# Minibinder variants against a thioesterase-like protein

The target was the fluoroacetyl-CoA-specific thioesterase-like domain-containing protein from candidate division NC10.

Target sequence: MSLYEGMTFGNAWRVTGTEAADRHGNPFVHVLTTPVVVEWMEEVATAGVQPHLSEGQGTVGSVVKMTHLAPTPIGLMVKVVAKLTHIDGRRLTFRIEAFDEVEKIAECRHERVIVDLTRFHEKAEKKVGGASRGDSADRPSEFA

Starting binder sequence: MKLKLMSIEIQLNEETGKVTVTLYYQNVDDPSKKYRYTEIRESDPEPNYDVNIPAEDKLEEIEQ

Folding the sequences together gives this model.
């Protein structure tokens, strides 16, 4: 692992119609929705740290505390910047900010945990059925 | 009632693998009216934020 506190990561997206729809409250709202901002913030943190991890490792989000401060209409660019502020063993803490072309539009305290991807997926698969390891939902055993 | 999602809090319980999601809403027509919705989800490598607005009886009004 080659991570250190103070590292920063960034990406940018343009707001399009797919990022602007509010499914339930505002079908004609032409502004970036809060869930998409969270998705972009997590993507920046995830993609930023991944190259610095050992083979077979990844991260999972454990804490999101995000506030959406200002609306951003379709057509504007949004920049997301994540700073790795603290490393505590496998726990990574980020301060993440998003800006449109006018102002800061969101901020987030985000935590991710470094995990062994094989072990993490085994825990998730327990939820799909009674036989956790011998059965695959994607490929029935008729060929084995 | 028309609601706008204002903020999201997510907390993973590493012992159980379950995720607590708290969503904060504001009334579009009356910004002094704010609500909280909390649910516990099964573990997920990438938390799903595509959240339908809850029924009104699932919302807790927040004192200012």
């Amino acid at each position: 692992m080659s991570l250190y506190e103070g590292m920063t990561f960034g990406n940018a997206w343009r707001v399009t119609g797919t990022e602007a729809a509010d499914r339930h409250g505002n079908p004609f709202v032409h502004v970036l929705t809060t869930p998409v901002v969270v998705e972009w913030m997590e993507e920046v943190a995830t993609a930023g740290v991944q190259p610095h991890l050992s083979e077979g490792q990844g991260t999972v989000g454990s804490v999101v505390k995000m506030t959406h401060l200002a609306p951003t209409p379709i057509g504007l660019m949004v920049k997301v910047v994540a700073k790795l502020t603290h490393i505590d063993g496998r726990r990574l803490t980020f301060r993440i900010e998003a800006f449109d072309e006018v102002e800061k539009i969101a901020e987030c305290r985000h935590e991710r945990v470094i995990v062994d991807l094989t072990r993490f997926h085994e825990k998730a698969e327990k939820k799909v059925g009674g036989a956790s390891r011998g059965d695959s939902a994607d490929r029935p055993s008729e060929f084995a | 009632m028309k609601l706008k999602l204002m903020s999201i809090e997510i907390q993973l319980n590493e012992e159980t693998g379950k995720v607590t999601v708290t969503l904060y809403y504001q009334n579009v027509d009356d910004p002094s009216k704010k609500y909280r919705y909390t649910e516990i989800r099964e573990s997920d490598p990438e938390p799903n934020y595509d959240v339908n607005i809850p029924a009104e009886d699932k919302l807790e009004e927040i004192e200012q």

All structures and binding outcomes described here were predicted by computation, and none came from an experiment.

## The first strand and the loop near target Glu42

The binder mutation Pro47Lys ranked lower than the starting design, which remained the reference, the design on which each new mutant was built. Pro47 sat in a loop and only grazed target Glu42. Lysine offered a complementary charge, yet the mutant could not be placed reliably on the target, perhaps because the loop needed proline's rigidity.

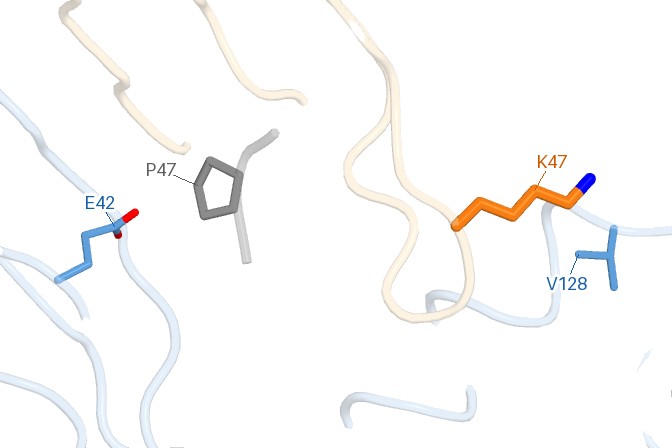
Pro47Lys laid onto the earlier pose, with the old side chain in gray, the new one in orange, and target Glu42 and Val128 in blue. Each close-up shows one of several predicted models, with close polar atoms joined by dashes; the discussion ignores those that don't recur across predictions.

Glu9Tyr, in the binder's first strand, was predicted to bind worse. Glutamate had rested against target Lys65, whereas tyrosine gave no dependable pose. A neutral ring may have been a poor substitute for an acid beside that positive charge.

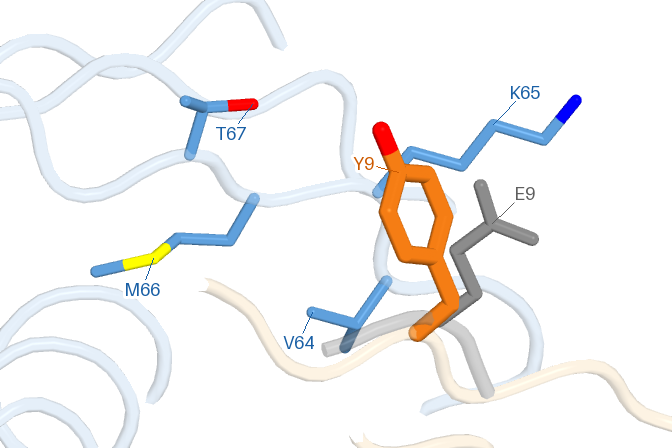
Glu9Tyr overlaid on the earlier pose, with target Val64, Lys65, Met66 and Thr67.

The Ile8Val mutant also ranked lower. Binder Ile8 had touched target Thr34 while its backbone hydrogen-bonded to that of target Met66. Valine left the placement uncertain and, being one carbon smaller, probably filled the space less well.

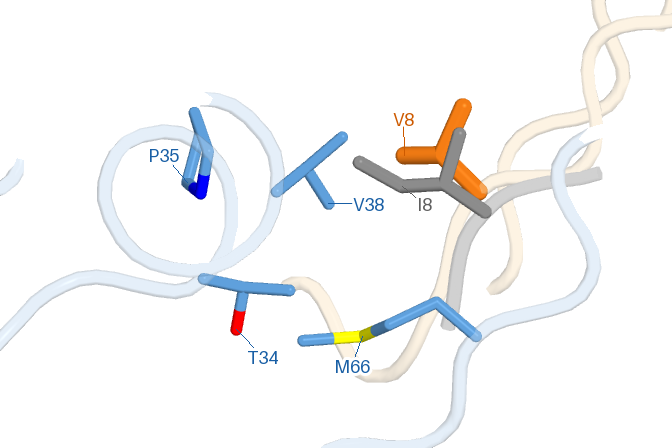
Ile8Val laid onto the earlier pose, with target Thr34, Pro35, Val38 and Met66.

Ser7Val ranked about level with the reference and was not kept. The pose shifted, but valine lay against target Thr67 as serine had, suggesting that the hydroxyl was dispensable.

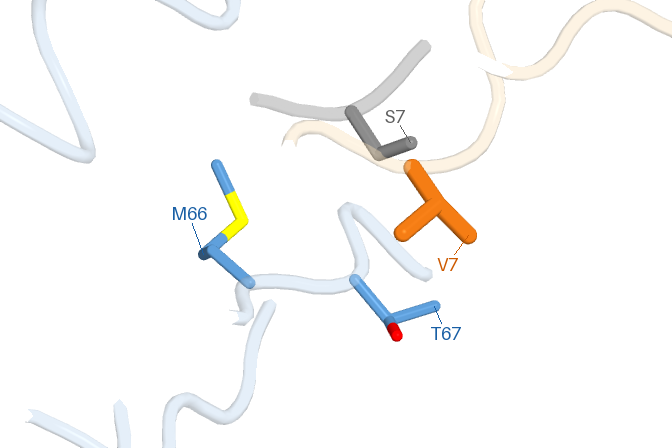
Ser7Val beside target Met66 and Thr67.

At the same position, Ser7Met was predicted to bind worse. No convincing complex emerged to show whether the contact with target Thr67 survived. Since compact valine had been tolerated, methionine's length or flexibility was the likelier problem.

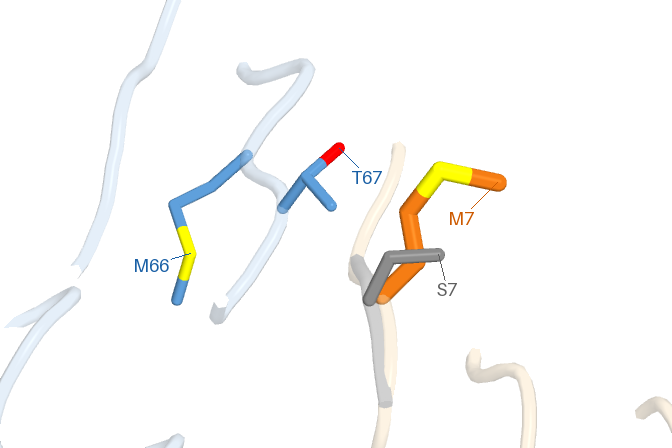
Ser7Met beside target Met66 and Thr67.

## The binder's periphery and the contact with target Lys65

Asp44Ser ranked higher and became the reference. Neither residue at this binder loop position held a steady contact with the target, but the pose moved and binder Tyr49 gained a contact with target Glu39. The benefit was presumably indirect, through the loop's shape or its reduced negative charge.

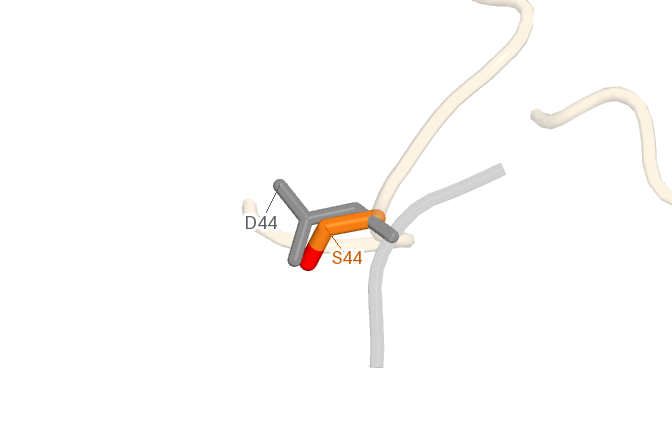
Asp44Ser with the old binder laid onto the new pose and no target residue near enough to draw.

Arg41Asp, in the binder's third strand, ranked far lower than this new reference. Arginine had made no lasting target contact, so no lost interaction explained why the mutant lacked a reliable pose. The charge reversal may have disturbed the binder itself.

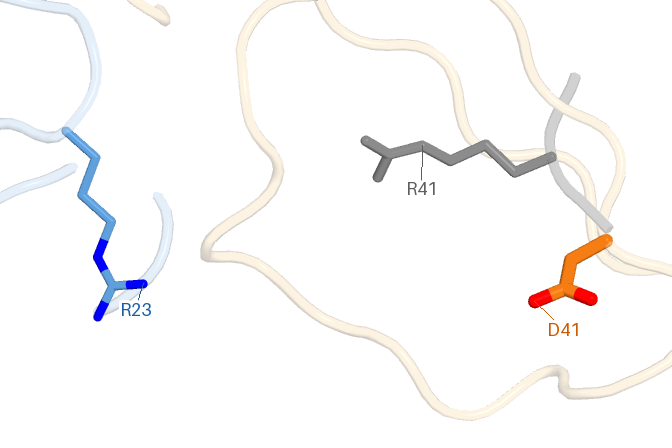
Arg41Asp with target Arg23.

Predicted binding was much worse with Glu9Met. Where glutamate had lain against target Lys65, methionine yielded no trustworthy arrangement. It preserved a flexible side chain but, like tyrosine, removed the negative charge.

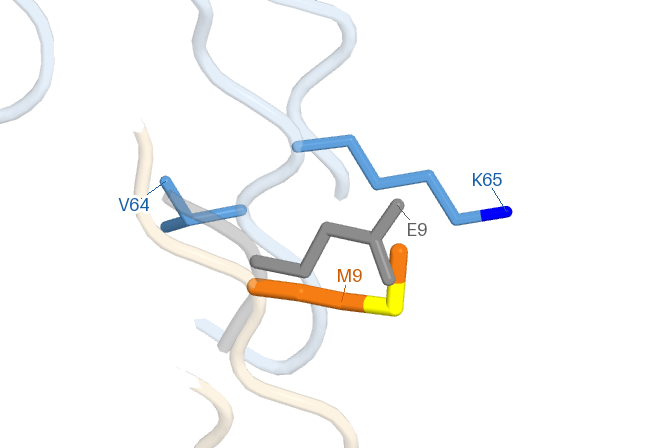
Glu9Met with target Val64 and Lys65.

Glu46Leu ranked far higher and was carried forward alongside Asp44Ser. Neither glutamate nor leucine contacted the target consistently from this loop position, but the pose shifted. Binder Ile10, Val19 and Ser43 all met target Phe143, while binder Ile8 lost its contact with target Thr34 and binder Tyr49 parted from target Glu39. Replacing an acid with a hydrophobic residue may have favored this new seating, although local contacts did not account for so large a gain.

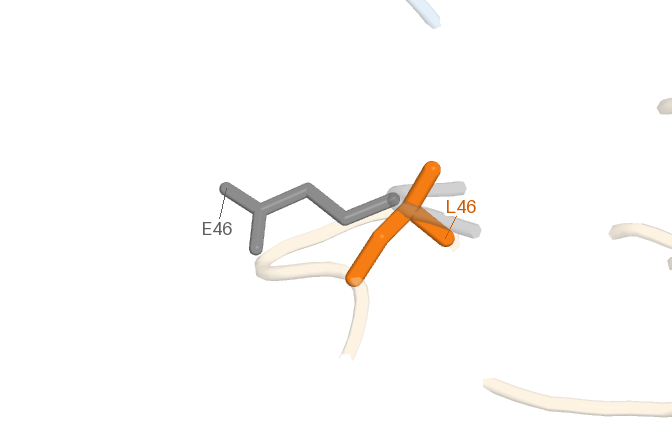
Glu46Leu, with no target residue close enough to be shown.

Glu15Lys left the ranking essentially unchanged, and the reference stood. This binder loop position had no persistent target partner with either charge, which fitted its indifference to the swap.

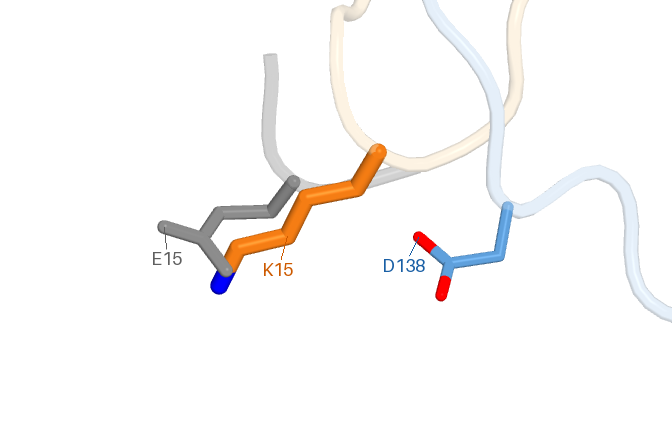
Glu15Lys with target Asp138.

The Glu9Gln mutant was predicted to bind far worse. Glutamine nearly matched the shape of the glutamate that had touched target Lys65, yet no reliable pose was found. All three neutral replacements had now ranked lower, suggesting that the charge mattered, even though the modelled contact was not a salt bridge.

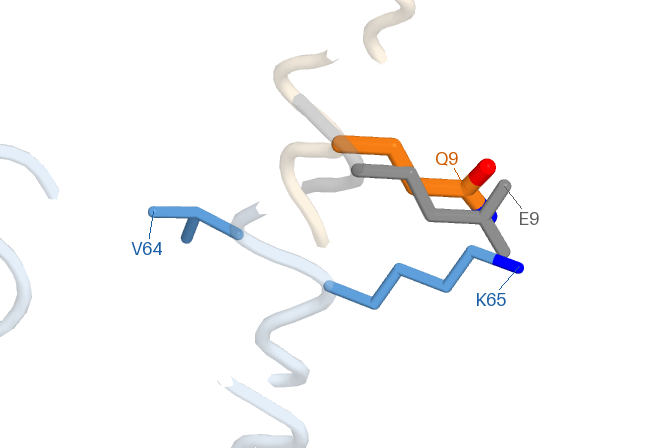
Glu9Gln with target Val64 and Lys65.

## The paired strands and the target helix from Thr34 to Glu42

Leu12Ile ranked far lower. Isoleucine retained leucine's packing and backbone hydrogen bond with target Ser62 and added a contact with target Phe143, but neighboring binder Gln11 lost its hydrogen bond to the backbone of target Ser62. Branching closer to the main chain may have distorted this end of the first strand, at a cost the extra contact did not repay.

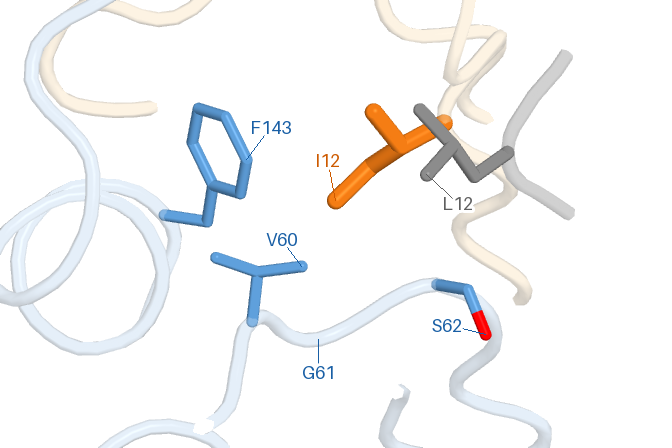
Leu12Ile with target Val60, Gly61, Ser62 and Phe143.

With Ile8Trp, the binder was predicted to bind much worse. In the reference, binder Ile8 still paired with the backbone of target Met66, but the mutant had no well-defined position. The bulky indole probably could not fit beside the paired strands. Together with the valine result, this pointed to a narrow size preference.

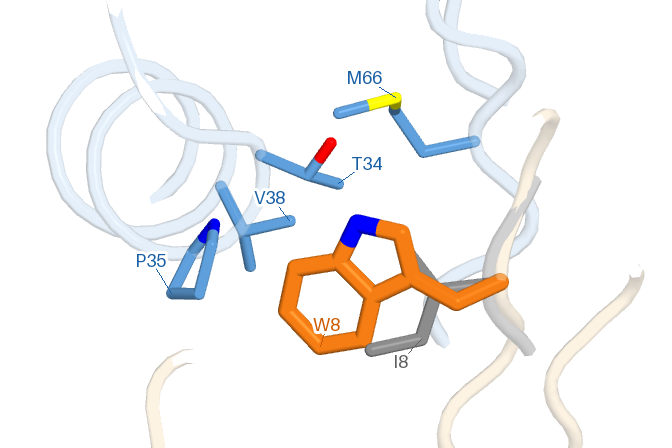
Ile8Trp superimposed on the earlier pose, with target Thr34, Pro35, Val38 and Met66.

Asp50Phe likewise fell far below the reference. Binder Asp50, a loop residue that had begun in a salt bridge with target Arg23, by now nestled against target Thr34 and hydrogen-bonded to both its backbone and its side chain. Phenylalanine's ring could form neither bond, a plausible reason why the mutant could not be placed with confidence.

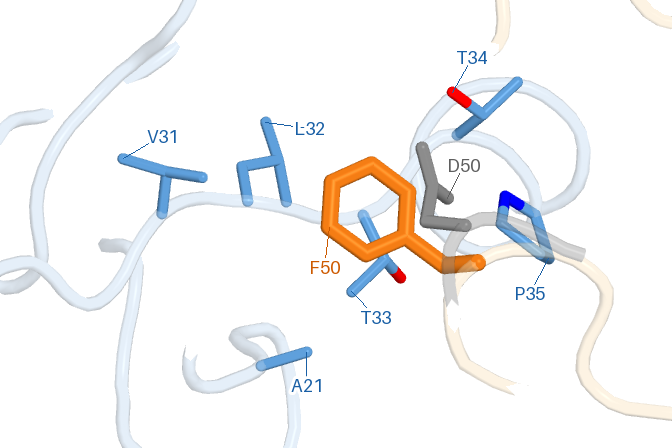
Asp50Phe laid onto the earlier pose, with target Ala21 and the stretch from Val31 to Pro35.

Ile10Lys was predicted to bind better and joined the two retained mutations in the reference. Isoleucine had touched target Val64 and Phe143. Lysine kept the packing and backbone hydrogen bond with target Val64 but traded the aromatic contact for a salt bridge with target Glu42. Elsewhere, binder Ile8 gained contacts with target Thr34, Pro35 and Val38, while binder Ser43 lost target Phe143. Lysine apparently suited the site because its hydrocarbon stem could lie along the target strand while its charged tip reached the helix.

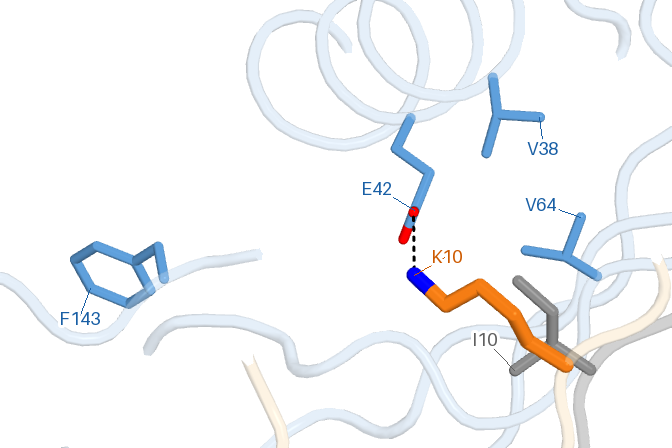
Ile10Lys with target Val38, Glu42, Val64 and Phe143.

Gln11Arg made no appreciable difference to the ranking and was not adopted. Both side chains merely brushed target Ser62 and Val63, so the added charge seemed to find no partner.

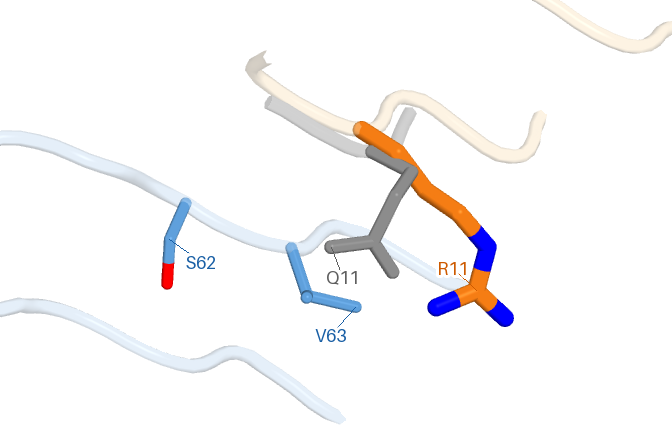
Gln11Arg with target Ser62 and Val63.

## The target loop at Arg23 and His24

Lys4Gln ranked about the same as the reference, which was retained. Binder Lys4, early in the first strand, had held a positive charge near target Arg23. Glutamine removed that pairing of like charges and touched target His24, as binder Val28 now did too. These changes looked favorable but brought no clear predicted gain.

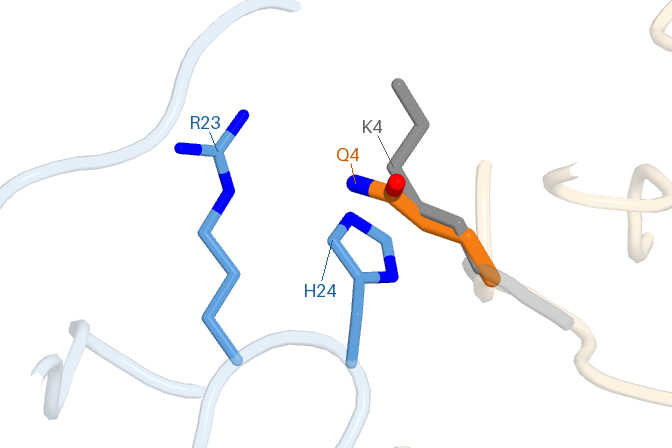
Lys4Gln with target Arg23 and His24.

## The interface as a whole

The best design combined Ile10Lys, Asp44Ser and Glu46Leu. It ranked far higher than the starting design, and its interface was predicted with confidence.

Final binder sequence: MKLKLMSIEKQLNEETGKVTVTLYYQNVDDPSKKYRYTEIRESSPLPNYDVNIPAEDKLEEIEQ

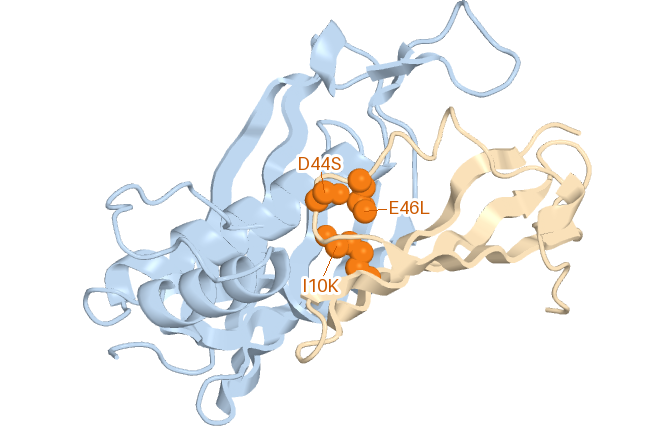
The final complex, with the target in pale blue, the binder in pale orange and the side chains that differ from the start as orange spheres.

The predictions favored a binder strand paired with the target's own, with backbone hydrogen bonds from binder Met6, Ile8, Lys10 and Leu12 to target His68, Met66, Val64 and Ser62, respectively. Along that binder strand they preferred a compact residue at position 7, isoleucine at 8 against the target helix, glutamate at 9 beside target Lys65, lysine at 10 reaching target Glu42, and leucine at 12. Binder Glu14 added a salt bridge with target Arg91, although it was never varied.

In the binder's loops, the predictions favored aspartate at position 50, hydrogen-bonded to target Thr34, but serine at 44 and leucine at 46 over the original acids. In the final complex that leucine lay against target Pro35. Binder positions 4, 11 and 15 each tolerated the one substitution tried. The changes to avoid, by these predictions, were a long side chain at 7, a smaller or much larger one at 8, loss of the charge at 9, isoleucine at 12, charge reversal at 41, lysine in place of Pro47, and an aromatic ring in place of Asp50.